# Fitting an antibody Fv to a DUF2171 protein

The target is a DUF2171 domain-containing protein from Parahaliea, possibly just one domain of it. Its site combines hydrophobic strand residues with loops bearing glutamines, arginines and a tryptophan.

Target: MSKLEVSLDHARLVIGLQGQQLGLARTAELDPDTGVVVQLNLETRWQRIAIPWRRVTFLPERDVFQLTRSGGNGRPYSP

Starting Fv: VH: QVQLQQPGAELVKPGASVKLSCKASGYTFDDYSMHWVKQRPGRGLEWIGRIDLDLNFIAYNEKFKSKATLQVDKPSSTAYMQLSSLTSEDSAVYYCARNEENDERDEFYWGQGTTLTVSS VL: QAVVTQESALTTSPGETVTLTCRSSTGAVPRYWSANWVQEKPDHLFTGLIGGTSNRLPGVPARFSGSLIGDKAALTITGGQTEDEAIYFCALNNLVLMVFGGGTKLTVL

Backbone model:
């Protein structure tokens, strides 16, 4: 499946379940046929990690992404 | 019943390489990280690295980057750690351990450890 | 590189409450680190106790709890028992790296 990298409107913090700061997200990957987000690109101090969208929850009140459990609670996100 | 099965002992010569195994059962192997840990008497635990099968990355303690190589065989649910250019400093007990930061129900589950002896 | 510090030794008595702590030289729990607690008993018997800083592994006795004290992770044993005599390691995890503390030897007299 092809993926299309897109920039977010601004960099967002990615946090863990206990609020720990994991890194920043500046880009995501979309399915070019549907426009649905499939992956969030996490920038850490050590390496870039491709997070499947199923592992991501957006917290709008804090304007951050949260890395969730395997089998996740991810929601669609349209930039 | 999470189980991580490791051979009890390995005896190898200096300068050789060894490939330590860790066979996992009782959980979905591809959903978790596998960690490797070194224990020498009186020196505590040293984290060697992890291979994360869900997020699909490998990370190493910088101290071990030139010593250890982590691999998996997904069909057999088996993790491997290869140690190269062995010296007496590599004699230790080596554990595999499953852990996942973001899974509140799944904490450290440990193998019984493999005792590696590097001797002439 | 992060250094993870634990008390080297603590002594308690049966029925008493004891708290072990764990801190990193390079950042606070939980802001940068998630904590795991592991018990080692004689002959290299490791048992996971706590993950995600506060989440008790199923089957772990309820007297074990994980929490925070300021910037540190804490393991509390409420009403300790003689079988709790062991070495307790914390491991701090930031998704990518993990760092073990030196371990706390708990003596129950």
């Amino acid at each position: 499946m092809s993926k299309l990298e897109v920039s977010l409107d601004h960099a967002r913090l990615v946090i863990g379940l206990q609020g720990q700061q994991l890194g920043l997200a500046r880009t995501a990957e979309l399915d070019p046929d549907t426009g649905v987000v499939v992956q969030l690109n996490l920038e850490t101090r050590w390496q870039r990690i491709a997070i499947p969208w199923r592992r991501v929850t957006f917290l709008p009140e804090r304007d951050v992404f949260q890395l969730t459990r395997s089998g996740g609670n991810g929601r669609p996100y349209s930039p | 019943q999470v189980q991580l099965q490791q051979p009890g002992a390995e005896l190898v010569k200096p300068g050789a390489s060894v490939k330590l195994s860790c066979k996992a059962s009782g959980y979905t192997f591809d959903d978790y990280s596998m960690h490797w840990v070194k224990q020498r008497p009186g020196r505590g635990l040293e984290w060697i690295g992890r291979i994360d099968l869900d997020l699909n990355f490998i990370a190493y303690n910088e101290k071990f980057k030139s010593k250890a190589t982590l691999q998996v065989d997904k069909p057999s649910s088996t993790a491997y750690m290869q140690l190269s250019s062995l010296t007496s400093e590599d004699s230790a007990v080596y554990y595999c351990a499953r852990n996942e930061e973001n899974d509140e129900r799944d904490e450290f589950y440990w193998g019984q450890g493999t005792t590696l002896t590097v001797s002439s | 590189q992060a250094v993870v510090t634990q008390e080297s030794a603590l002594t308690t008595s049966p029925g008493e409450t004891v708290t072990l702590t764990c801190r990193s030289s390079t950042g606070a729990v939980p802001r940068y680190w998630s904590a795991n607690w592991v018990q080692e008993k004689p002959d290299h018997l490791f048992t996971g106790l706590i993950g995600g800083t506060s989440n008790r592994l199923p089957g772990v006795p309820a007297r074990f709890s994980g929490s925070l004290i300021g910037d540190k992770a804490a393991l509390t044993i409420t009403g300790g028992q003689t079988e709790d005599e062991a070495i307790y390691f914390c491991a701090l995890n930031n998704l990518v790296l993990m760092v073990f503390g030196g371990g706390t030897k708990l003596t129950v007299l």

Every structure and outcome here is computed, and none has been tested at the bench. Binder residues carry VH or VL and are numbered sequentially along each chain; unprefixed residues belong to the target. Each step makes swaps in the parent sequence, the best design so far, and only an improvement replaces it.

## VH CDR3 and its neighbours

Step 1. Would you call VH E101D / VL G52K/L97P a gain or a loss for binding?

Prediction: Seemingly a large loss. In the parent, VL L97 rests on W46, VL G52 grazes Q18, and VH E101 has no steady partner. The variant cannot be placed reliably, so contacts cannot tell us why.

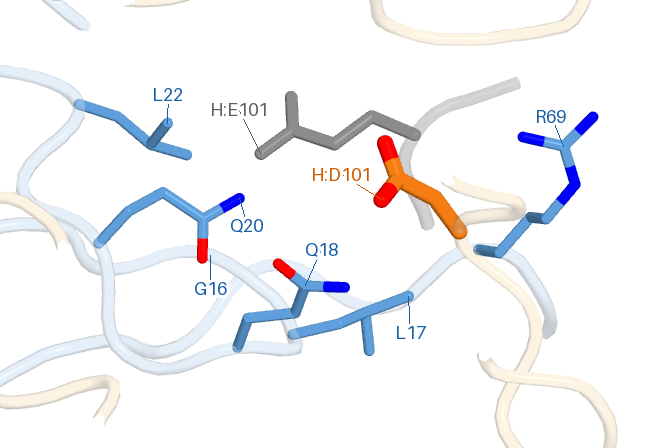
VH E101D near L17, Q18 and R69, with the old side chain gray, the new one orange and target residues blue. Here and below, any dashes link polar atoms that lie close in one sampled model; the discussion ignores those that don't recur across predictions.

Step 2. Should VH F57Y/N102T raise or lower binding?

Prediction: Lower it, most likely. VH N102 hydrogen-bonds to the backbone of L17 and L67, whereas threonine bonds to R55 instead. VH Y57 keeps I49 but lets go of Q47. Either change could be responsible.

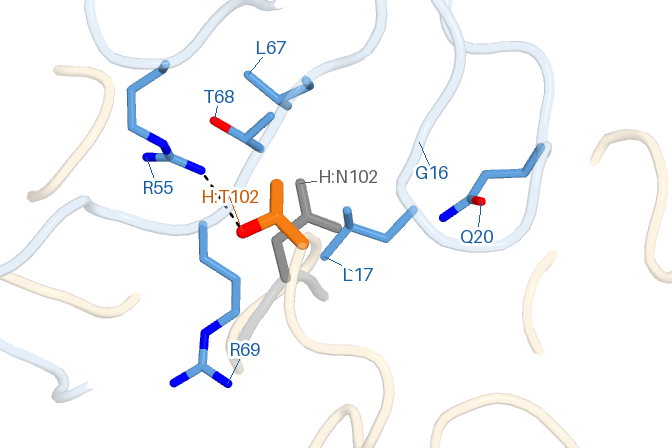
VH N102T among L17, R55 and L67.

Step 3. What is the effect of VH D31E/N102L / VL L97V on binding?

Prediction: Positive. The backbone hydrogen bond from VH 31 moves from S70 to R69, and VL V97 still meets W46. Nearby, VL N94 gains a bond to the Q21 backbone and VL V96 reaches Q47. VH L102 gives up asparagine's bonds and only brushes R69, so the benefit may lie in how the whole interface settles. All three swaps enter the parent sequence.

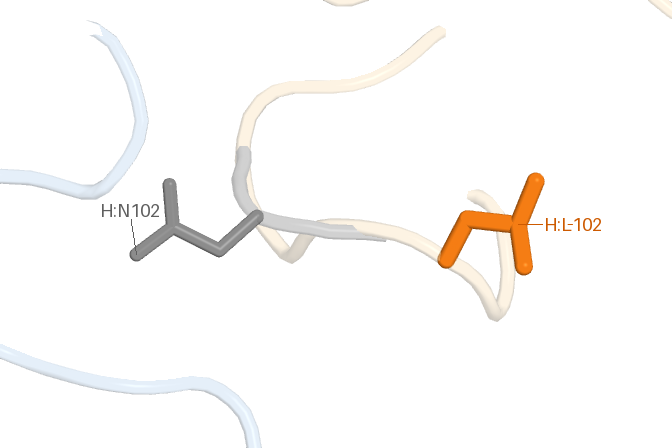
VH N102L, with the old binder laid onto the new pose and no target residue close enough to draw.

Step 4. Does VH D54E/D106Q hurt or help binding?

Prediction: It helps. VH E54 keeps the salt bridges to R54 and R55, though not the one to R69 or the backbone bond to R54. VH Q106 hydrogen-bonds to Q18, where aspartate had no steady contact. VH L102 also settles against T68 and R69, pairing backbones with the latter. The longer side chains may offer a better reach, and both swaps carry forward.

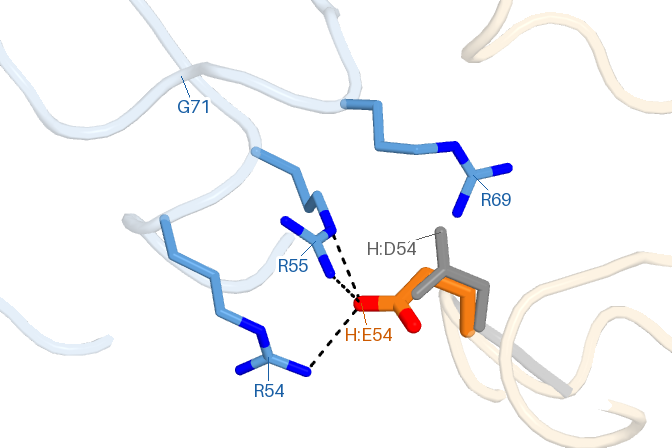
VH D54E beside R54, R55 and R69.

## VL CDR1 and the glutamine loop

Step 5. Is VH D103S / VL R31Q/N55Y a gain or a loss, in your view?

Prediction: Seemingly a heavy loss. Serine removes the salt bridge from VH D103 to R69. VL Q31 keeps the backbone bond to Q21 without arginine's packing, VL Y55 loses a faint touch on Q18, and the VH Q106 bond to Q18 disappears. We cannot single out one cause.

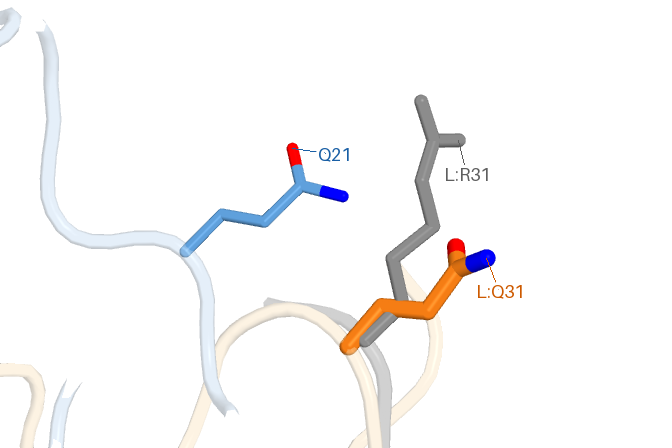
VL R31Q next to Q21.

Step 6. Would you expect VL P30G/R31Q to raise or lower binding?

Prediction: Neither, most likely, so the parent stays. VL P30 only skims the glutamine loop, as does glycine. The bond from VL 31 to Q21 survives, plausibly because a link between backbones needs no particular side chain.

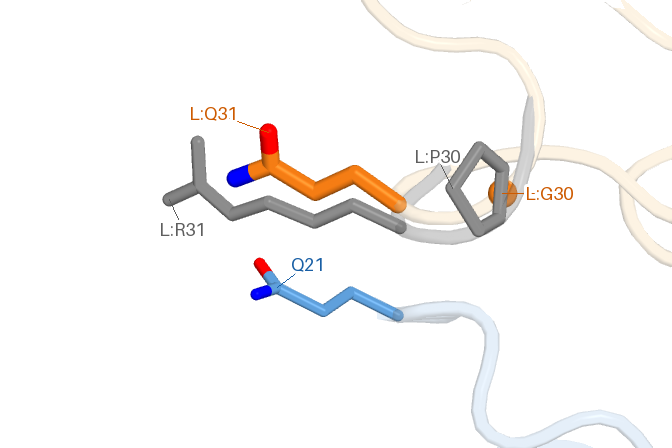
VL P30G/R31Q next to Q21.

## The VH loops, the arginines and the adjoining strand

Step 7. What does VH F57D/E100Y / VL T26N do to binding?

Prediction: The effect is strongly negative, with no trustworthy pose. In the parent, VH F57 lies on I49, while VH E100 and VL T26 merely graze R69 and R45, respectively. Putting a charge against isoleucine is a reasonable suspect, though unproven.

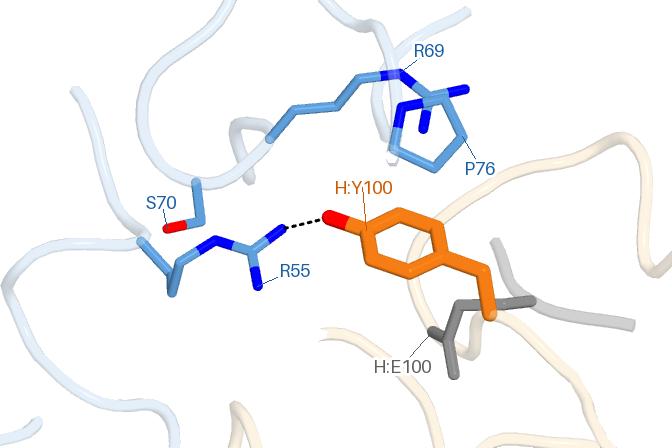
VH E100Y near R55, R69 and S70.

Step 8. Would you say VH F57Y/I58T/L102T hurts or helps?

Prediction: It hurts badly. The swapped positions keep their partners, but VH T102 trades the backbone pairing with R69 for a hydrogen bond to R55. Bonds from VH E104 to Q18 and VL N94 to Q21 also vanish, suggesting a disturbance across both chains.

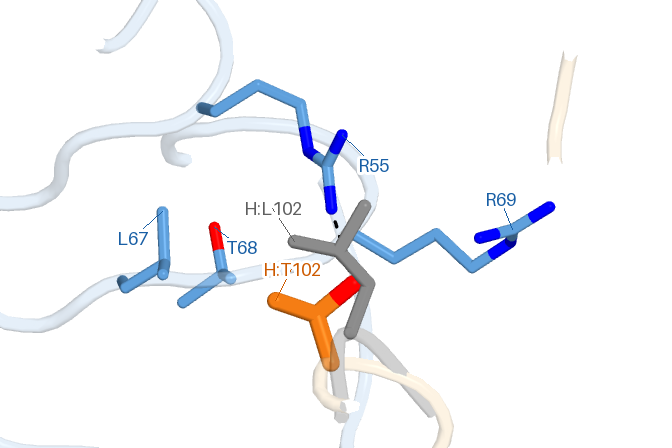
VH L102T against R55, L67, T68 and R69.

Step 9. Is VH E54Y/I58L / VL L95K a gain or a loss?

Prediction: Apparently a large loss. No dependable pose emerges, so we reason from the parent. Tyrosine cannot replace the salt bridges from VH E54 to R54 and R55, and lysine brings charge to where VL L95 meets L22 and L67. VH I58 bonds to Q47 through its backbone, making it a less obvious suspect.

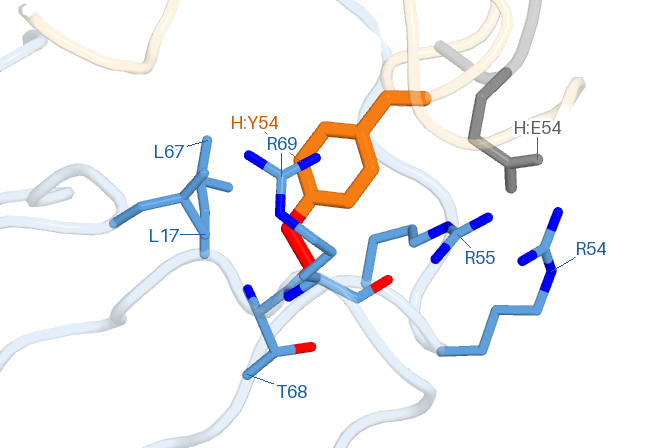
VH E54Y near R54, R55 and R69.

Step 10. Relative to the parent sequence, should VH E31D/I58T/L102G raise or lower binding?

Prediction: Lower it, most likely. Glycine has no side chain to lay across R55, L67, T68 and R69 as VH L102 does, and the backbone pairing goes too. The shorter VH D31 loses its salt bridge to R69, while VH T58 preserves the Q47 bond. A looser hold around R69 probably contributes.

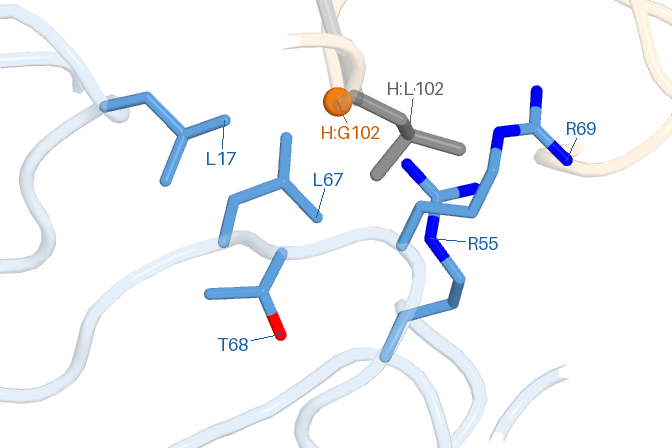
VH L102G facing R55, L67, T68 and R69.

Step 11. In brief, what is the effect of VH L55Q / VL G52L/V97F?

Prediction: Strongly negative. The variant's placement is too uncertain to read contacts from. Glutamine may suit I51 less well than the hydrophobic VH L55 does, and the bulkier VL residues could crowd Q18 and W46.

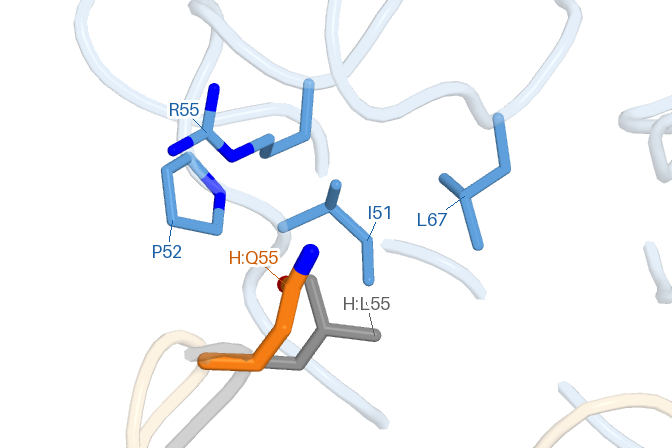
VH L55Q near I51 and P52, with the variant laid onto the earlier design's pose.

## The hydrophobic patch and its charged borders

Step 12. Does VH F57W / VL V96A hurt or help?

Prediction: It hurts considerably. VL V96 spans T44, W46 and Q47, but alanine reaches only W46. VH W57 still meets I49, while VL Y32 slips off W46 and VH L102 stops packing against R69. Too little bulk at one position, or too much at the other, could explain this.

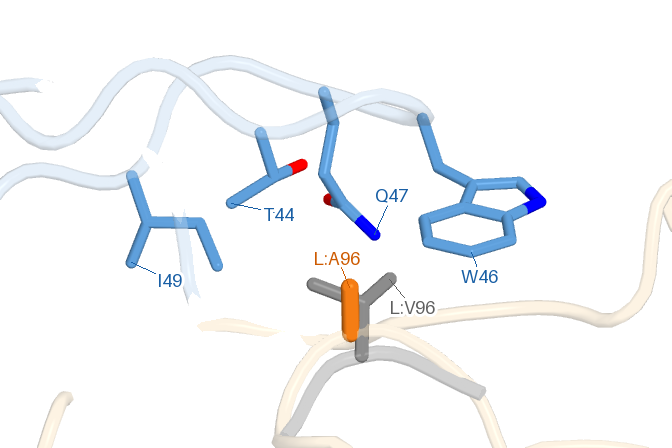
VL V96A beside T44, W46, Q47 and I49.

Step 13. Would you count VL Y32F/L95I as a gain or a loss?

Prediction: Seemingly a wash, and the parent stays. VL F32 loses the hydrogen bond to R45 but keeps its ring against R45 and W46. VL I95 covers L22 and L67 as leucine does. With the packing preserved, the hydroxyl appears dispensable.

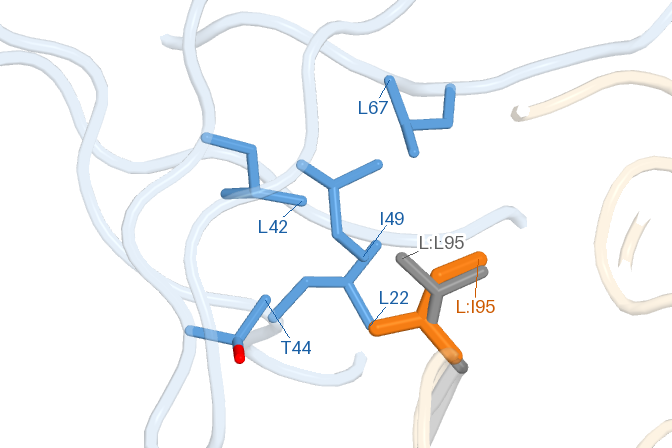
VL L95I among L22, L42, I49 and L67.

Step 14. Should VH E100D/D103S raise or lower binding?

Prediction: Probably neither, so the swaps are dropped. VH 103 loses its salt bridge to R69, as does VH E31, but VH D100 forms one where glutamate hardly touched. One acid may be standing in for another.

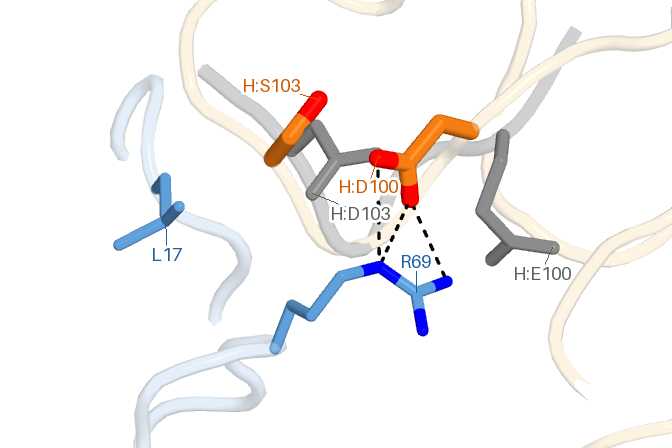
VH E100D/D103S near L17 and R69.

Step 15. What is the effect of VH F57L / VL Y32N?

Prediction: Negative. VL N32 only grazes Q20 and R45, where the ring lay against R45 and W46. VH L57 retains I49 and adds Q47, but VH L55 leaves I51, VL L95 leaves L67, and VH D103 loses its salt bridge. The cost may be spread widely.

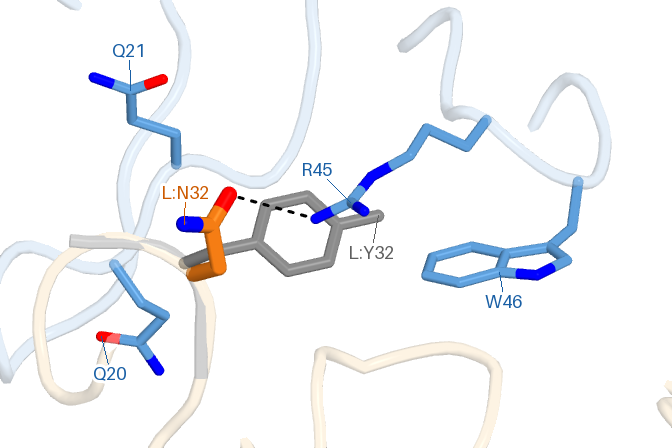
VL Y32N near Q20, R45 and W46.

Step 16. Does VH E31A / VL L95T hurt or help?

Prediction: It hurts greatly. VH A31 keeps the backbone bond to R69 but cannot form the salt bridge. The smaller, more polar VL T95 holds L22 and loses L67. Step 14 tolerates both lost contacts, so they seem an incomplete explanation; here no replacement salt bridge appears, and VL Y32 also leaves W46.

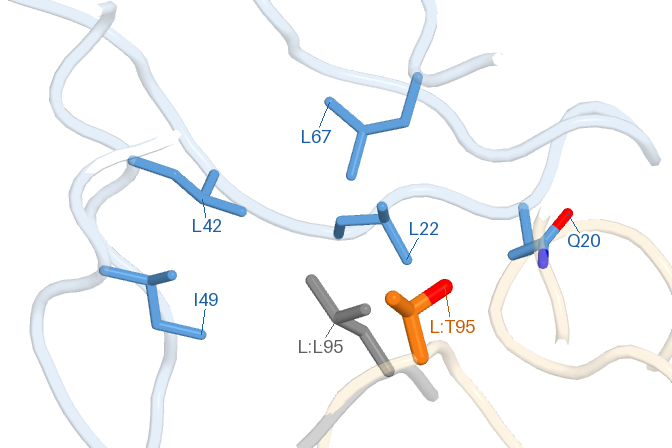
VL L95T among L22, L42 and L67.

Step 17. Is VL V96W/V97I a gain or a loss, as you see it?

Prediction: Seemingly a large loss. VL W96 exchanges T44 for I49, while VL I97, VL Y32 and VL N94 all lose their hold on W46. The big indole may be pushing its neighbours away.

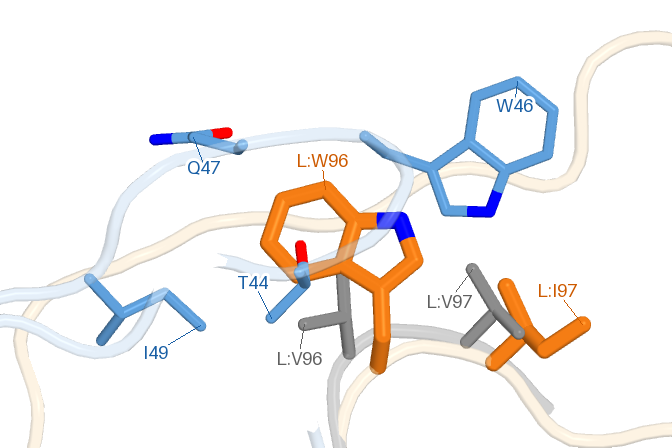
VL V96W/V97I beside T44, W46, Q47 and I49.

Step 18. Would VH L102G / VL Y32M/N55H raise or lower binding?

Prediction: Lower it, most likely. VH G102 retains the backbone pairing with R69 but none of leucine's packing. VL M32 meets R45 and misses W46, and VL H55 loses a slight touch on Q18. Reduced packing on both chains is a plausible cause.

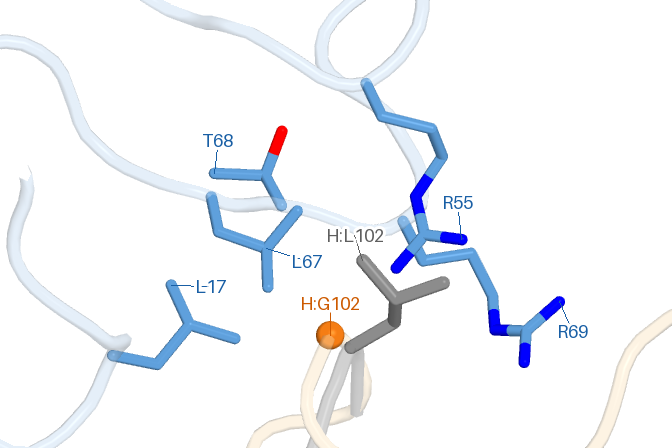
VH L102G near L17, R55, L67 and R69.

## The whole interface

The best design comes from step 4 and carries VH D31E/D54E/N102L/D106Q / VL L97V. It is predicted to bind far better than the start, with a confidently modelled interface.

Final Fv: VH: QVQLQQPGAELVKPGASVKLSCKASGYTFDEYSMHWVKQRPGRGLEWIGRIDLELNFIAYNEKFKSKATLQVDKPSSTAYMQLSSLTSEDSAVYYCARNEELDERQEFYWGQGTTLTVSS VL: QAVVTQESALTTSPGETVTLTCRSSTGAVPRYWSANWVQEKPDHLFTGLIGGTSNRLPGVPARFSGSLIGDKAALTITGGQTEDEAIYFCALNNLVVMVFGGGTKLTVL

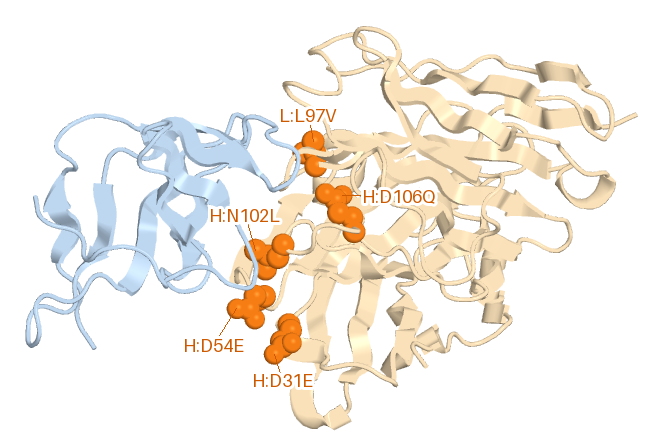
The final complex, with the target pale blue, the binder pale orange and side chains that differ from the start as orange spheres.

So what does this target want? Because the swaps always come in groups, lessons about single positions are inferences. Around the arginines, the predictions favor acids: VH E54 for R54 and R55, and VH E31 and VH D103 for R69, with some freedom in where that charge sits. They also favor leucine at VH 102, lying across R55 and L67 to R69, and a hydrogen-bonding partner for Q18, such as VH Q106.

On the hydrophobic patch, they favor VH L55 on I51, VH F57 on I49, and leucine or isoleucine at VL 95 against L22 and L67. W46 appears best served by compact valines at VL 96 and VL 97 and an aromatic ring at VL 32. The hydrogen bonds from VH 58 and VL 31 use the backbone and can survive a change of side chain.

The predictions argue against glycine or threonine at VH 102, polar or charged residues facing the hydrophobic strands, and shrinking or enlarging VL V96. Every variant that replaces VH F57, even with another aromatic, also fares worse, so the predictions favor keeping that phenylalanine.